Biochemist: This site on an EthD domain-containing protein from Penicillium mixes greasy and aromatic side chains with charged ones, mostly on helices. How does a minibinder cover the first kind while accommodating the second?

Target: MPEAKKLVRVTVVLYRNPALTEDEFHRYWSEVHGPLVRGWLARHGIVKYTQNHTPSKLRQIMSQMNWQNDAVNFDDADGTGEVWMESLESFGAATKDPYYIEKVVPDEKYLLDVSRIRMSIGYEEHHVEEGMVRES

Starting binder: DEDEEMLEGLSPEERERVLKYWEKNETPELRERRYAAYREIREKYGDLSDVKKMTDEEFKEKYGEDLHVLF

Structural biologist: We can weigh that swap by swap, against the best design so far, the baseline. The structures are models, and the effects on binding are computed from them, not measured.

Biochemist: The first round is E14→A in the binder's second helix.

Structural biologist: The glutamate lies against target P35 and forms a salt bridge with target R38. Replacing it brings a large predicted loss. No reliable pose emerges, so I can only suspect that alanine offers too little to this patch.

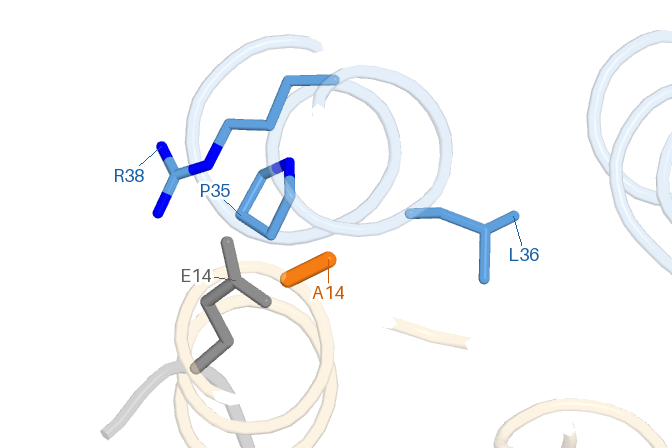
E14→A, overlaid on the earlier pose near target P35, L36 and R38, with the old side chain gray, the new orange and target residues blue. The close-ups each come from a single predicted structure, whose polar contacts are dashed; a bond that most other predictions lack is treated as absent in the text.

Biochemist: What about R17→Y/Y21→F, in the same helix?

Structural biologist: R17 sits near a like charge, target R38. Y21 contacts target R27, Y28, E31 and V32, and hydrogen-bonds to the Y28 backbone. The pair outperforms in silico and becomes the baseline. Y17 rests against target E31 and hydrogen-bonds to it, while F21 keeps the old packing without the hydrogen bond. Relieving repulsion may help, but neither swap can be credited alone.

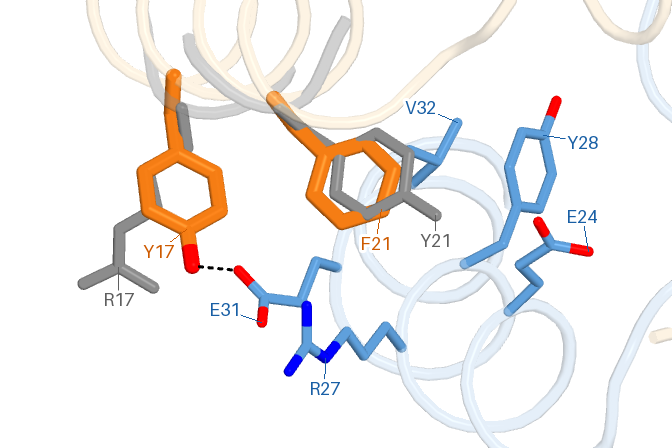
R17→Y/Y21→F beside target R27, Y28, E31 and V32.

Biochemist: Next comes I41→K/L67→I.

Structural biologist: Binder I41, in the third helix, nestles among target I101, V105, P106 and K109, and the loop residue L67 touches target Y100. This variant comes out far behind in the prediction, with no trustworthy pose. A lysine in a mostly nonpolar patch, beside another lysine, is a plausible cause, though L67→I could contribute.

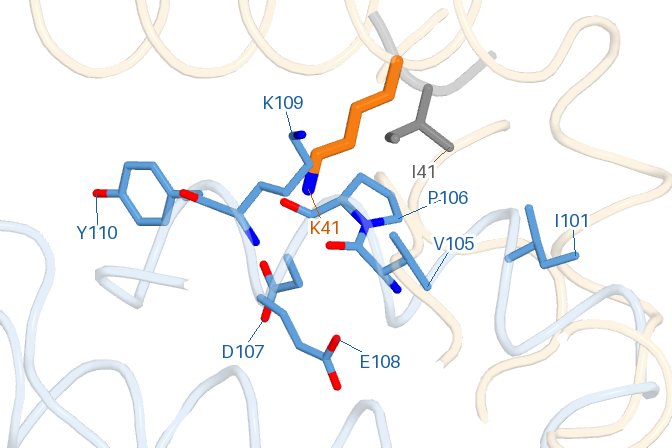
I41→K, overlaid on the earlier pose near target I101, V105, P106 and K109.

Biochemist: And E5→K/L70→R, at opposite ends of the binder?

Structural biologist: E5, in the first helix, hydrogen-bonds through its backbone to target K103, and L70, in the tail, contacts target F91. The prediction is essentially unchanged, so the baseline stays. K5 keeps that bond, which needs no particular side chain. R70 meets target I117 instead, perhaps trading one contact for a comparable one.

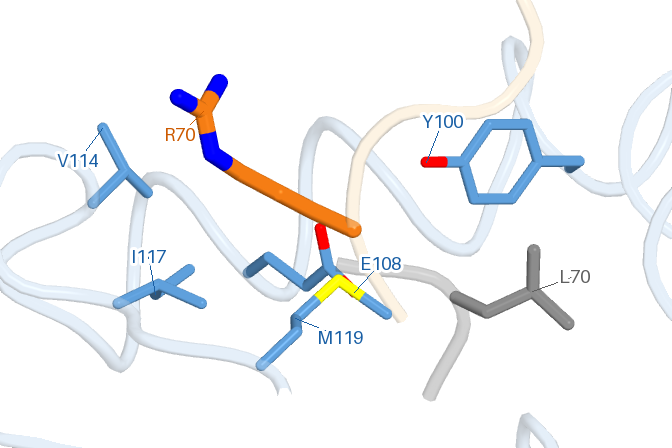
L70→R near target Y100, E108 and I117, with the old binder overlaid on the new pose.

Biochemist: Back at binder position 14, how does E14→F fare?

Structural biologist: In this baseline the glutamate's contact is its salt bridge to target R38. The variant underperforms badly in silico. The ring only grazes target P35, and binder L10 and W22 lose their contacts with target P35 and V32. Its bulk may unsettle the neighboring packing.

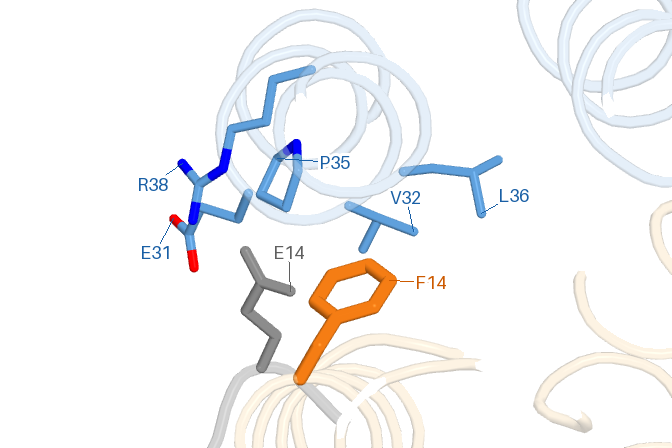
E14→F beside target P35, L36 and R38.

Biochemist: What does L30→F do in the third helix?

Structural biologist: The leucine rests on target L20 and E24. The swap gives a large predicted loss. Phenylalanine keeps both partners and adds target Y110, so the contacts don't explain the result.

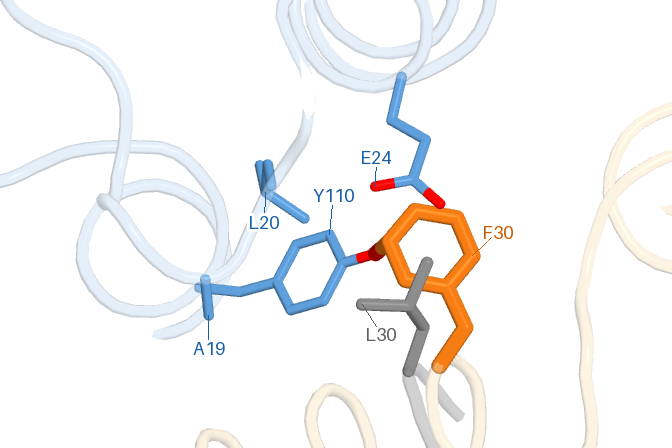
L30→F among target A19, L20, E24 and Y110.

Biochemist: How about L10→Q, in the loop before the second helix?

Structural biologist: L10 covers target P35 and L36. Glutamine comes out behind in the prediction. It merely brushes those residues and target Y99, probably because a polar amide is a poor partner for nonpolar surface.

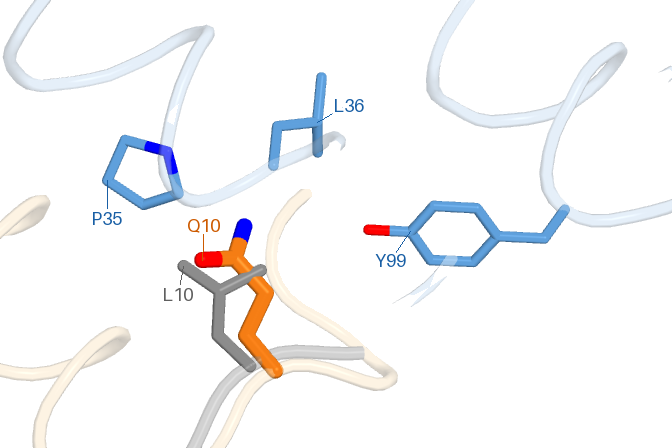
L10→Q near target P35, L36 and Y99.

Biochemist: Now L70→F, on its own.

Structural biologist: Starting again from leucine against target F91, there is neither a predicted gain nor a loss. Like arginine, the ring contacts target I117, while binder F71 gains target W40 and loses target Y49. The tail seems to rearrange without net benefit.

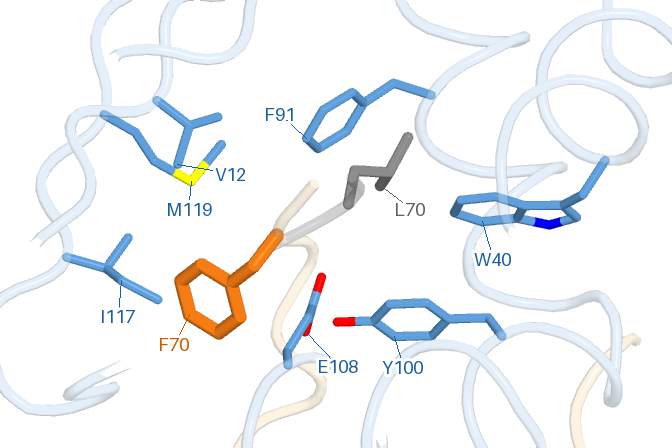
L70→F among target F91, Y100, E108 and I117.

Biochemist: And its neighbor, with V69→S?

Structural biologist: Valine touches target E108, and its backbone hydrogen-bonds to target Y100. The variant comes out level in the prediction and is set aside. Serine makes no lasting target contact, which suggests that the valine contributes little here.

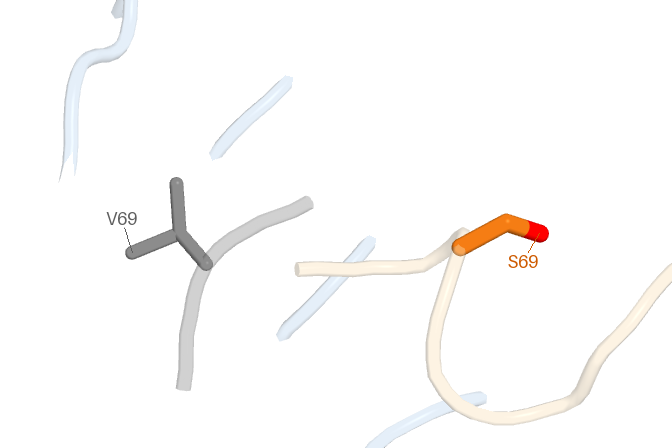
V69→S, with the old binder overlaid on the new pose and no target residue close enough to draw.

Biochemist: What happens with L30→I?

Structural biologist: This replaces the leucine on target L20 and E24 with its isomer, and it underperforms in silico, though less severely than phenylalanine. Isoleucine only skims target E24 and Y110. Taken together, the two swaps suggest that shape matters here beyond simple greasiness.

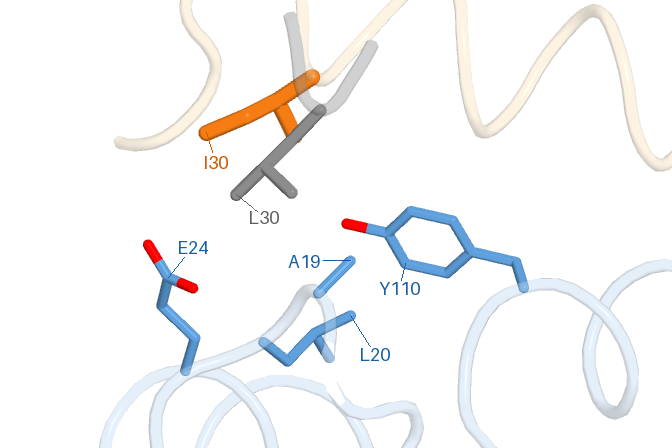
L30→I near target L20, E24 and Y110.

Biochemist: Then D56→Y, in the fourth helix.

Structural biologist: The aspartate forms a salt bridge with target K96. Tyrosine performs about the same in silico, so D56 remains. The ring lies against target G92 and K96, and that packing may make up for the lost charge pair.

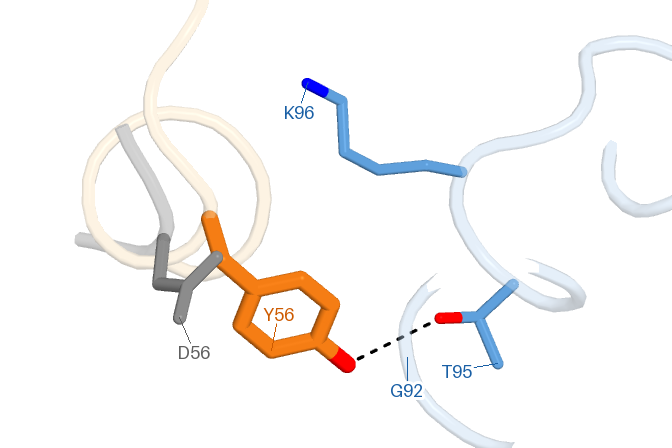
D56→Y beside target G92, T95 and K96.

Biochemist: What of L48→V, in the loop after the third helix?

Structural biologist: L48 sits against target P98, I101 and E102. Valine brings a predicted gain and joins the baseline. It keeps the same partners, while binder A37 and E40 pick up target K109 and some contacts elsewhere disappear. A shorter side chain may let the third helix settle differently, but the contacts don't establish that.

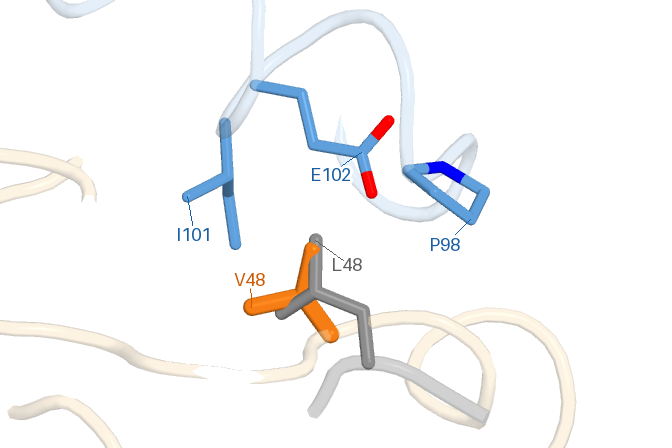
L48→V against target P98, I101 and E102.

Biochemist: On that baseline, how does E14→I do?

Structural biologist: The glutamate now lies against target P35 and R38, with the salt bridge intact. Isoleucine finishes about even in the prediction and isn't kept. It touches both residues only lightly, so the salt bridge appears dispensable, at least in this background. Why isoleucine is tolerated when alanine and phenylalanine weren't is unclear from the contacts.

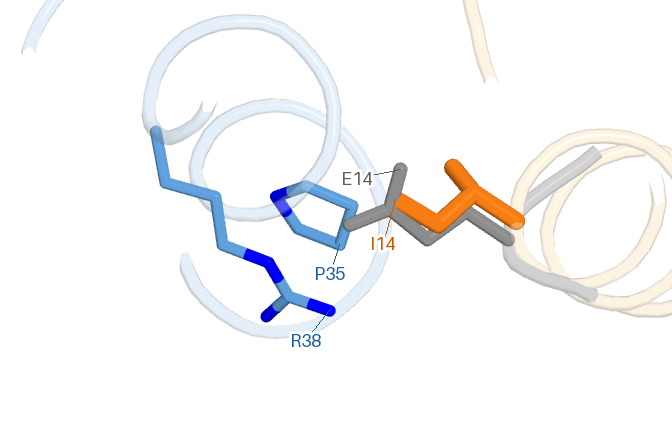
E14→I near target P35 and R38.

Biochemist: And E14→P?

Structural biologist: Giving up the same contacts with target P35 and R38, this variant shows a predicted loss. Proline grazes both, and binder L10 leaves target P35, but that is also true with isoleucine. The difference may lie in proline's constrained backbone and missing amide hydrogen, which can disturb a helix.

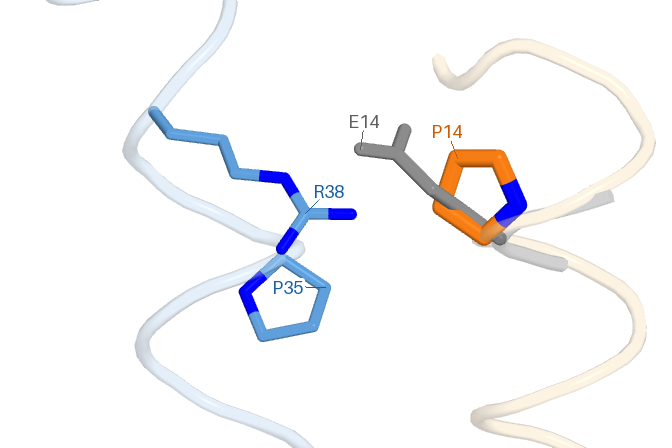
E14→P near target P35 and R38.

Biochemist: What about L70→A?

Structural biologist: In the current baseline, L70 contacts target Y100. Alanine comes out ahead in the prediction and is carried forward. It tucks against target E108 and makes a backbone hydrogen bond to it, as binder F71 loses its own. Binder F59 gains target T95 and K96, and binder Y63 gains target I101. Since arginine and phenylalanine changed little, smallness may be what lets this end seat better.

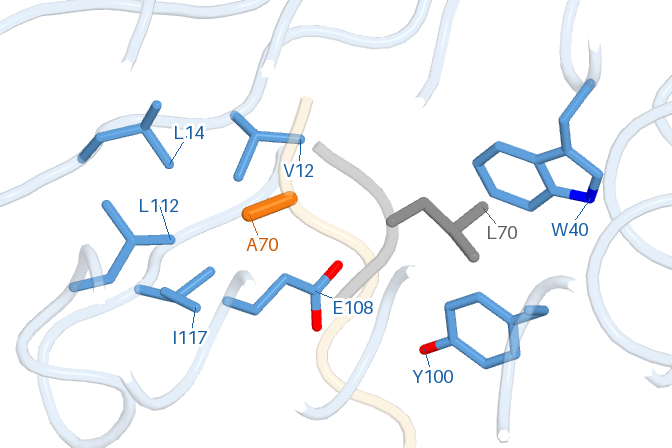
L70→A among target Y100, E108, L112 and I117.

Biochemist: And K52→A, in the loop before the fourth helix?

Structural biologist: The lysine makes only glancing contact with target K96. The swap makes no appreciable difference in silico, so K52 stays. A52 forms a backbone-to-backbone hydrogen bond with target K96, apparently without net advantage.

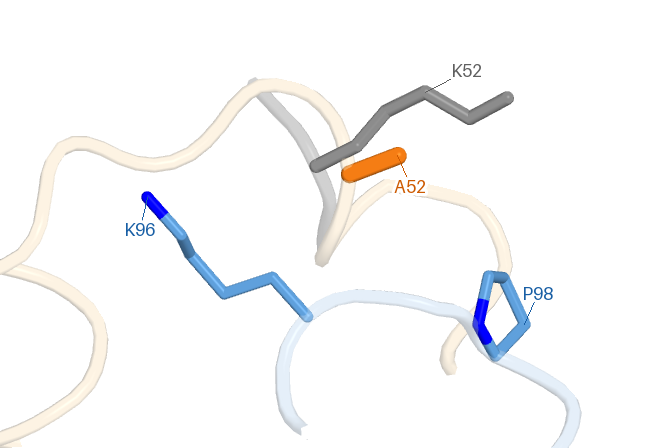
K52→A near target K96 and P98.

Biochemist: Which design is best overall?

Structural biologist: The one carrying R17→Y/Y21→F/L48→V/L70→A. It far outperforms the starting binder in silico, and its interface is modelled with confidence.

Final binder: DEDEEMLEGLSPEEREYVLKFWEKNETPELRERRYAAYREIREKYGDVSDVKKMTDEEFKEKYGEDLHVAF

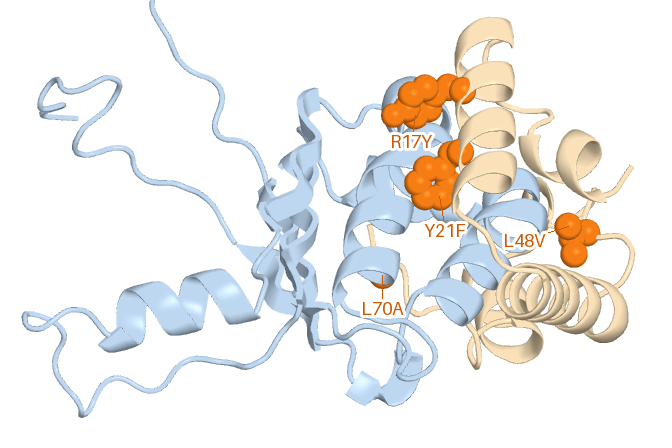
The final complex, with the target pale blue, the binder pale orange and the side chains changed from the start as orange spheres.

Biochemist: So what does this target want from a binder?

Structural biologist: The predictions favor well-fitted nonpolar side chains with polar partners alongside. On one side, that means binder L10 over target P35 and L36, and the aromatic pair Y17 and F21 around target E31 and V32. Binder position 14, facing target R38, does best with glutamate or isoleucine.

Along the third helix and the following loop, they favor leucine at 30 by target E24, a compact valine at 48, and probably a nonpolar residue at 41 against target I101, V105 and P106. In the tail, they favor a small residue at 70 beside target E108.

Some prominent contacts are never varied, so their importance is inferred from the model alone. Binder Y38 hydrogen-bonds to target K103 and D107, and binder F71 sits among target V12, L41, Y49, V83 and F91. Binder positions 52, 56 and 69 tolerate the swaps tried.

The predictions argue against glutamine at binder position 10, against alanine, phenylalanine or proline at 14, against phenylalanine or isoleucine at 30, and against I41→K combined with L67→I. Extra bulk is no dependable route to tighter predicted binding here: L48→V and L70→A each gain by trimming a leucine.